Side-chain changes in a minibinder designed against a Rhodosorus marinus globin

The target was a globin domain-containing protein from Rhodosorus marinus.

Target sequence: MTVASRWESYVPEFYVASPEMTAERVALVKSSWESIFAEGGKEALLQSFAESFYAKLFELAPMVRPLFKADIRSQARKLGFLLSTAVDILDKDVDGLVATLQALARRHHQYGARPEHYGAVGLALVWALQTALGERFDGEIRTSWVHLYSTIVSVMLPVTVSMIDEEQKVKIVNEPAVPVDT

Starting binder sequence: MTAEELKEFYERFMDFTADAAEELAEANGGADSKKGRQILLIGAAMMDFADSFYEMKLDEIEEEEEEEQ

Backbone model:
Amino acid sequence: MTVASRWESYVPEFYVASPEMTAERVALVKSSWESIFAEGGKEALLQSFAESFYAKLFELAPMVRPLFKADIRSQARKLGFLLSTAVDILDKDVDGLVATLQALARRHHQYGARPEHYGAVGLALVWALQTALGERFDGEIRTSWVHLYSTIVSVMLPVTVSMIDEEQKVKIVNEPAVPVDT
Amino acid sequence: MTAEELKEFYERFMDFTADAAEELAEANGGADSKKGRQILLIGAAMMDFADSFYEMKLDEIEEEEEEEQ
Repeated sequence: MTVASRWESYVPEFYVASPEMTAERVALVKSSWESIFAEGGKEALLQSFAESFYAKLFELAPMVRPLFKADIRSQARKLGFLLSTAVDILDKDVDGLVATLQALARRHHQYGARPEHYGAVGLALVWALQTALGERFDGEIRTSWVHLYSTIVSVMLPVTVSMIDEEQKVKIVNEPAVPVDT
Repeated sequence: MTAEELKEFYERFMDFTADAAEELAEANGGADSKKGRQILLIGAAMMDFADSFYEMKLDEIEEEEEEEQ
């Protein structure tokens, strides 16, 4: 790990540096995502997916639970909308998606999300996909989702780390962050 | 406003925003058109803002309740 890429210290082990969402990987992510909801009520299946995701996230990172005060139904609606939008747009309007993810990262940081939470988010996403797809979540489908996750955090984490660094500069000027008597 | 009233508004707003964005985007070509993609991204931004606002206001209400003890 290089010191110049401090945000990369926060990614989980499965993270892929310089991720690539090829047309084939976009297609695999899209088709596998749609297949989760193919047999049954889409809203109920989306809620079940989100329940798996948040249960795992809170197991891995209990400290984030206070940041998710909305009920599970509303959280599932947001998660499903954001994932579906990313999947639908990624190969068509990368710049628009990047701008949206950067704004999301800034707002999450203002609300107390920490860069170390992104690893747990990634592990929870993989868990929820494994739960929903079962044995189908392997090989190129898993790889494609890993590249998607890696793309998203490579946009969001640098923003979050940059905001922390800027805040520490302001605190040093106005108020030292470290007490003298530690 | 009570925490329960805020929660009901938030839930209705999230449902409304997702439904409206999906319907409007589809009416304008969905993700295959520039306008459809813009509508979807606006919906995402509105839902994110509403979620952030809800969390902030709920904290304020809960702090006021704790201070009364």

Every complex described here was modeled, so the structures and binding outcomes are predictions rather than measurements.

The first design carried M47F, in the binder's second helix, and was predicted to impair binding. Methionine had lain against target R77, K78 and F81, whereas phenylalanine reached only K78 and F81. A rigid ring may fit this spot less well than a flexible chain, and the starting binder remained the current lead.

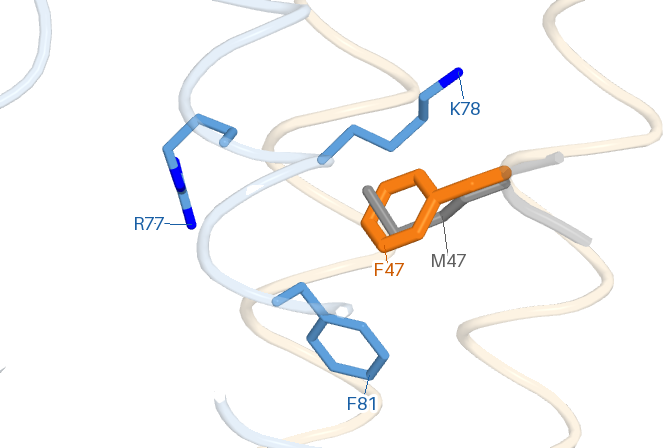
Binder mutation M47F beside target R77, K78 and F81, with the old side chain gray, the new one orange and target residues blue. These views use one predicted model apiece and draw its polar contacts as dashes; only those that persist from model to model count as bonds in the text.

L41N, in the same helix, was also predicted to impair binding. Leucine had nestled among target I89, G96, L97 and T100, while asparagine offered only a hydrogen bond to T100. That bond probably did not repay the lost nonpolar contact.

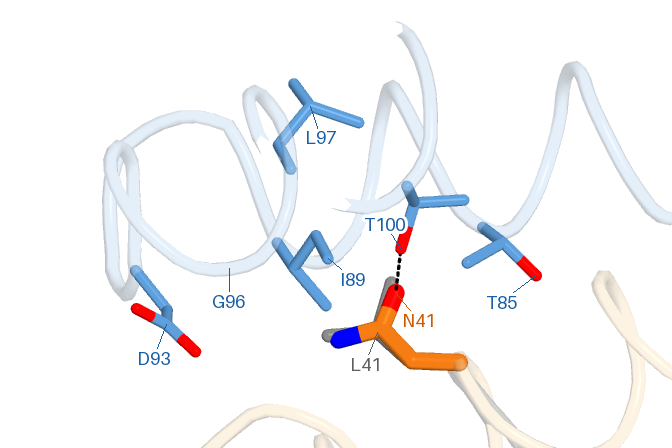
L41N with target I89, G96, L97 and T100.

With D48W, predicted binding fell sharply. This second-helix aspartate had touched target L104, formed a salt bridge with R107 and hydrogen-bonded to H108. The variant could not be placed reliably on the target, leaving its contacts unknown, but a bulky, uncharged ring is plausibly a poor substitute in such polar surroundings.

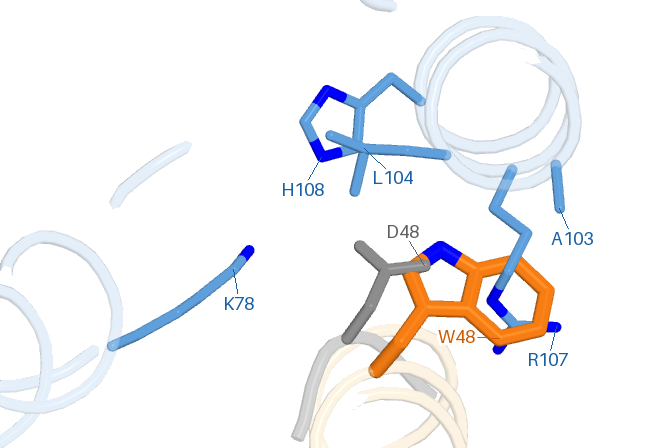
D48W, laid onto the earlier design's pose, with target L104, R107 and H108.

E55N, further along the second helix, was predicted to improve binding. Glutamate had rested against target L67, K69 and Y111 and hydrogen-bonded to the K69 backbone. Asparagine bonded to the backbones of both L67 and K69, suggesting that a short amide suits this target loop. This design became the current lead.

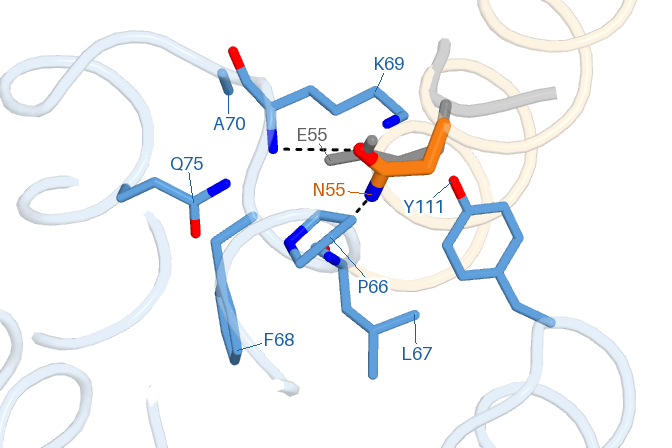
E55N with target L67, K69 and Y111.

L41Y left predicted binding essentially unchanged. Tyrosine kept the leucine's contacts with target I89 and G96, exchanged T100 for D93 and L97, and hydrogen-bonded to both new partners. The site seemed to accept a large ring without rewarding the added bonds, and leucine was retained.

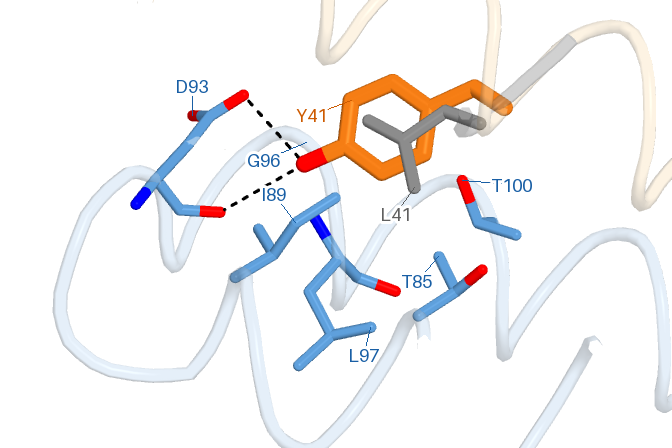
L41Y with target I89, D93, G96, L97 and T100.

A31Y, in the loop between the binder's helices, was predicted to impair binding. Alanine had touched only target D88, while tyrosine also spread over T85, I89 and K92. The broader contact does not explain the setback.

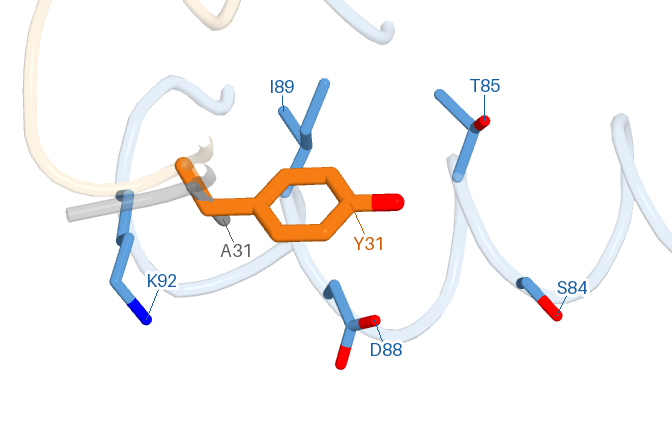
A31Y with target T85, D88, I89 and K92.

Combining F49A and L58H in the second helix made little difference to predicted binding. Alanine still touched target R107, and histidine took over the leucine's contact with K69. Neither original side chain appeared essential, although opposing effects could have canceled. The current lead stood.

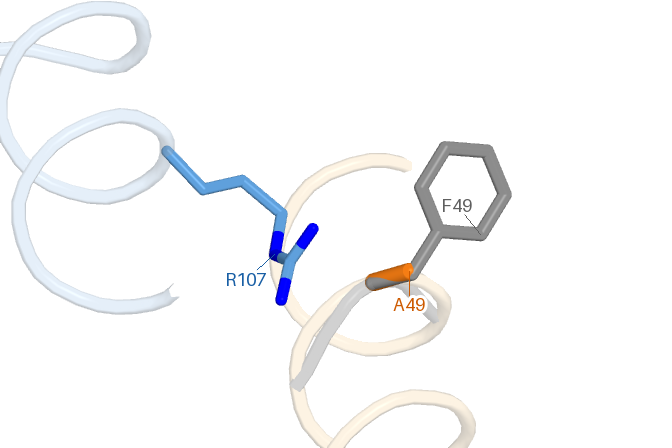
F49A with target R107.

For E11W, in the first helix, the prediction was improved binding. Glutamate had sat near the like-charged target D71, whereas tryptophan lay against R73, S74 and R77, and binder E8 gained a salt bridge with R73. Relief of repulsion and the ring's broad contact may both have helped. This design, which retained E55N, became the current lead.

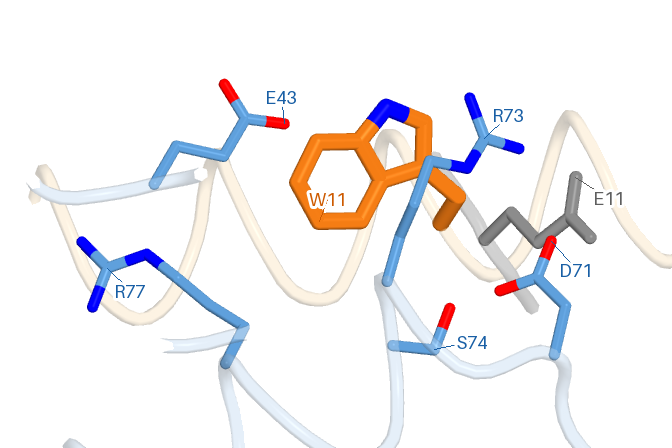
E11W with target D71, R73, S74 and R77.

Y54F had no appreciable effect on predicted binding. The second-helix tyrosine had touched target K69 and A70, while phenylalanine, which lacks the hydroxyl, made no lasting contact. Those interactions probably contributed little, and the mutation was not carried forward.

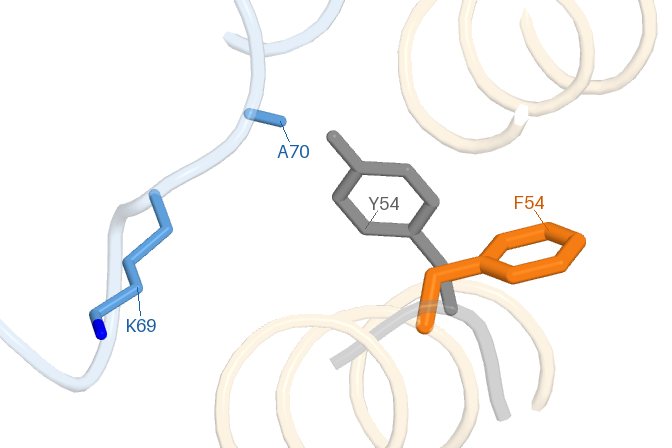
Y54F with target K69 and A70.

Together, L40I and D59W in the second helix were predicted to impair binding severely. Position 40 shifted from target F81 and I89 to T85. Position 59 lost its salt bridge with target K69 and found no steady replacement, although binder E62 now paired with that lysine. Either mutation, or both, could have been responsible.

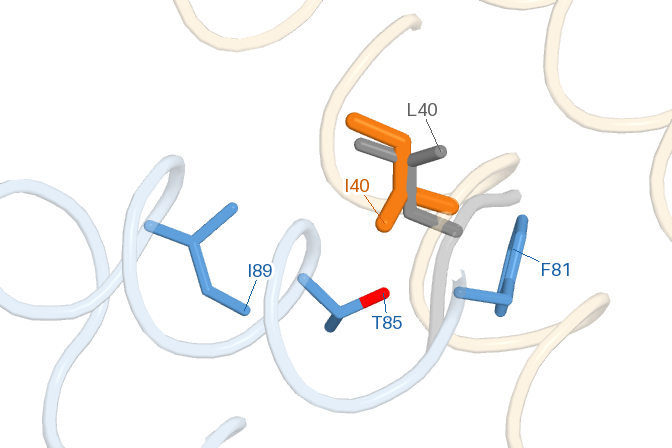
L40I with target F81, T85 and I89.

The design combining W11Q and N55L showed a large loss in predicted binding. Glutamine hydrogen-bonded to target D71 but abandoned the tryptophan's contacts with R73, S74 and R77. Leucine lay against target L67, yet its side chain could not form hydrogen bonds as asparagine can, though N55 only grazed L67 and K69 in the current lead. The two mutations removed both earlier gains at once, so their shares could not be separated.

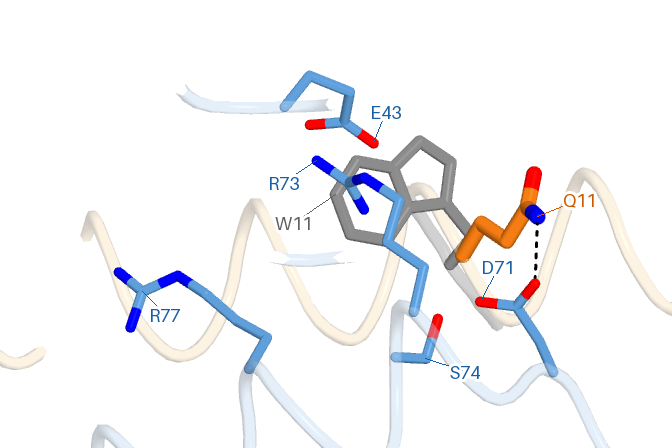
W11Q with target D71, R73, S74 and R77.

D15E, in the first helix, was predicted to impair binding. Aspartate had formed a salt bridge with target R77, while glutamate lost it and approached the like-charged target E43. The charge was the same, so the longer chain was the likely difficulty.

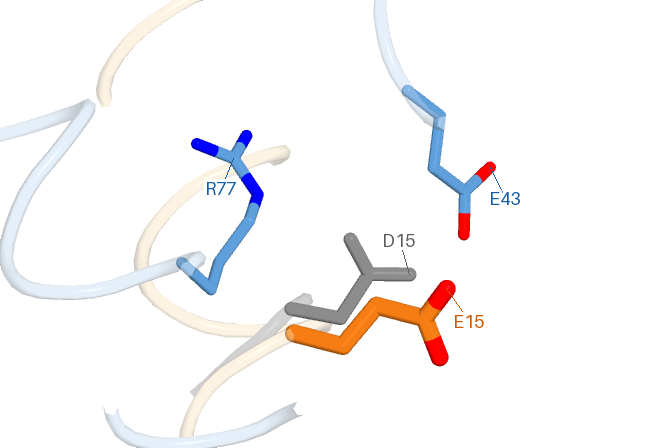
D15E with target E43 and R77.

Predicted binding held roughly steady with D15N. Asparagine replaced the salt bridge to target R77 with a hydrogen bond, suggesting that length mattered more here than charge. The current lead kept its aspartate.

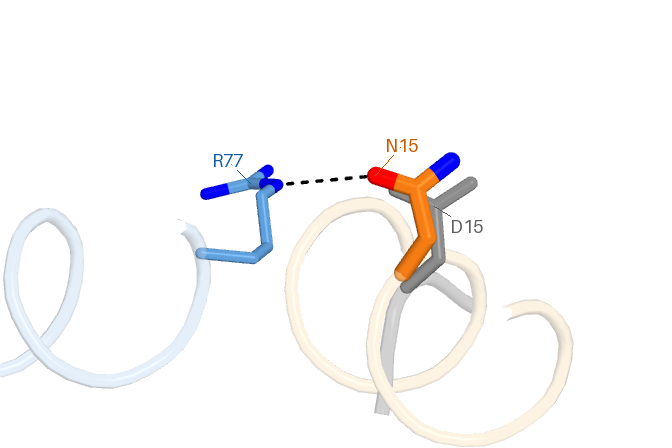
D15N with target R77.

Pairing E22Q in the first helix with L41S in the second was predicted to impair binding. Glutamine stayed against target F81 but lost the salt bridge with R77. Serine merely brushed target I89 and T100, where leucine had made fuller contact. This echoed L41N, although the lost charge may also have contributed.

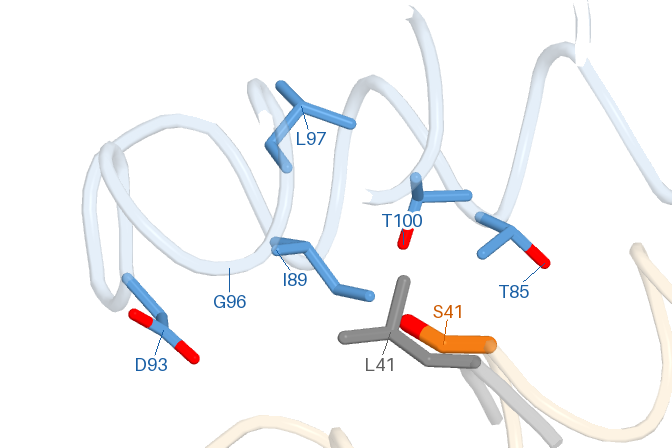
L41S with target I89, G96 and T100.

A45E and F49E, a turn apart in the second helix, were together predicted to improve binding. Neither position had maintained contact with the target in the current lead. Both glutamates formed salt bridges with target R107, and E45 also touched T100. Surrounding the arginine with negative charge probably helped, though neither mutation was tested alone. This design became the current lead.

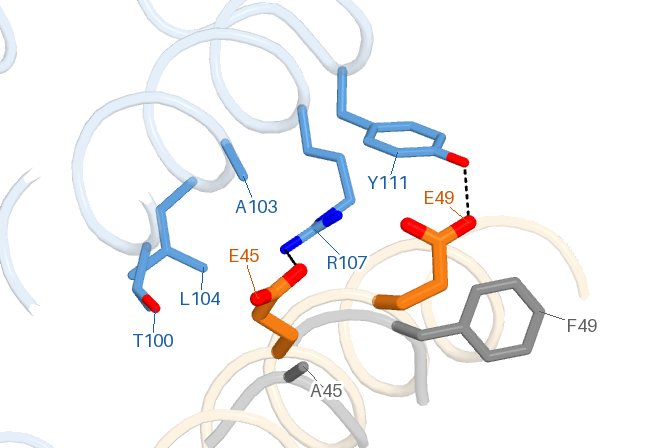
A45E and F49E with target T100 and R107.

A44I with M56I, both in the second helix, gave about the same predicted binding. I44 extended the alanine's contact with target F81 to L82, T85, T100 and L104, and I56 reached target Y111, which methionine had not steadily touched. The contacts do not reveal why this brought no benefit, and neither mutation was kept.

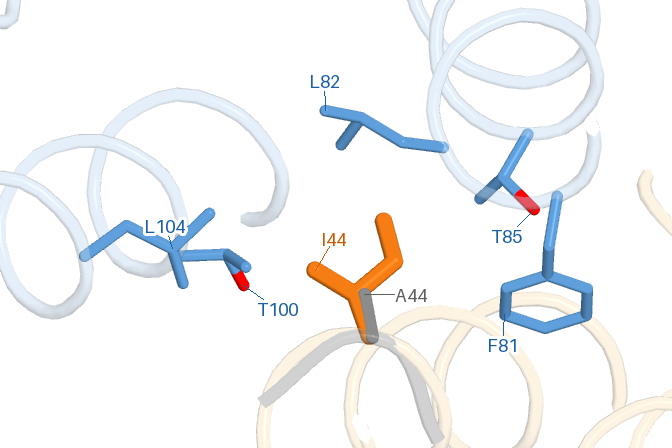
A44I with target F81, L82, T85, T100 and L104.

Combining D15E and A18D in the first helix was predicted to impair binding. E15 preserved the salt bridge with target R77 this time, and D18 formed another where alanine had simply touched it, but binder E22 lost its own. The acids may have competed for the arginine, although D15E had already been unfavorable alone.

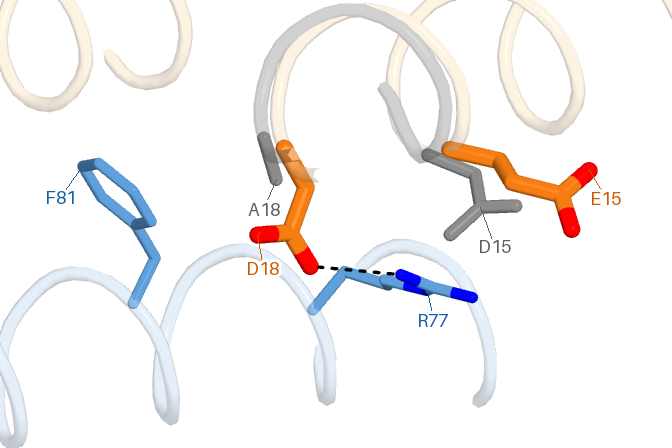
A18D and D15E with target R77 and F81.

The best design overall therefore carried E11W, A45E, F49E and E55N. It had a confidently modeled interface and was predicted to bind far better than the starting binder.

Final binder sequence: MTAEELKEFYWRFMDFTADAAEELAEANGGADSKKGRQILLIGAEMMDEADSFYNMKLDEIEEEEEEEQ

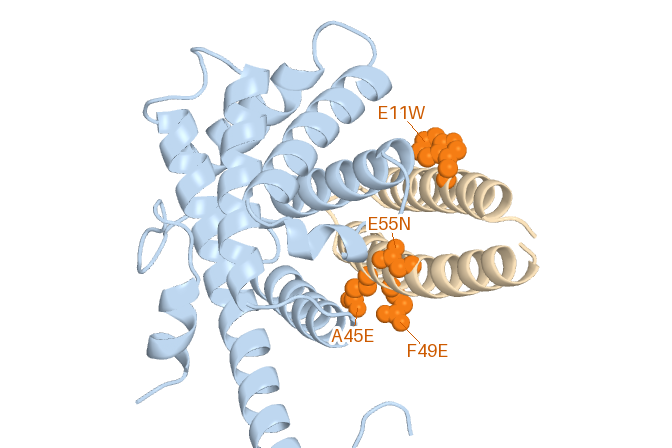
The final complex, with the target pale blue, the binder pale orange and the side chains that differ from the start as orange spheres.

Against this target, the predictions favor acidic side chains facing its basic residues. Binder D48, joined by E45 and E49, served target R107, while binder D51 paired with K78 and D59 with K69. At the center, the models favor flexible methionine at binder position 47 against target F81, and leucine or a similarly substantial side chain at 41 against I89 and L97. They also favor tryptophan at binder position 11, beside target R73 and S74, a short amide at 55 for the backbone around L67, and a short polar residue at 15 for R77.

The predictions argue against aromatic rings at binder positions 31, 47 and 48, small polar residues at 41, and glutamate at 11 or 15. Changing L40 and D59 together was costly, and adding acid around the already well-served target R77 brought no gain. Wider contact alone was a poor guide: the favored mutations matched the local charge, shape or hydrogen-bonding groups of the target.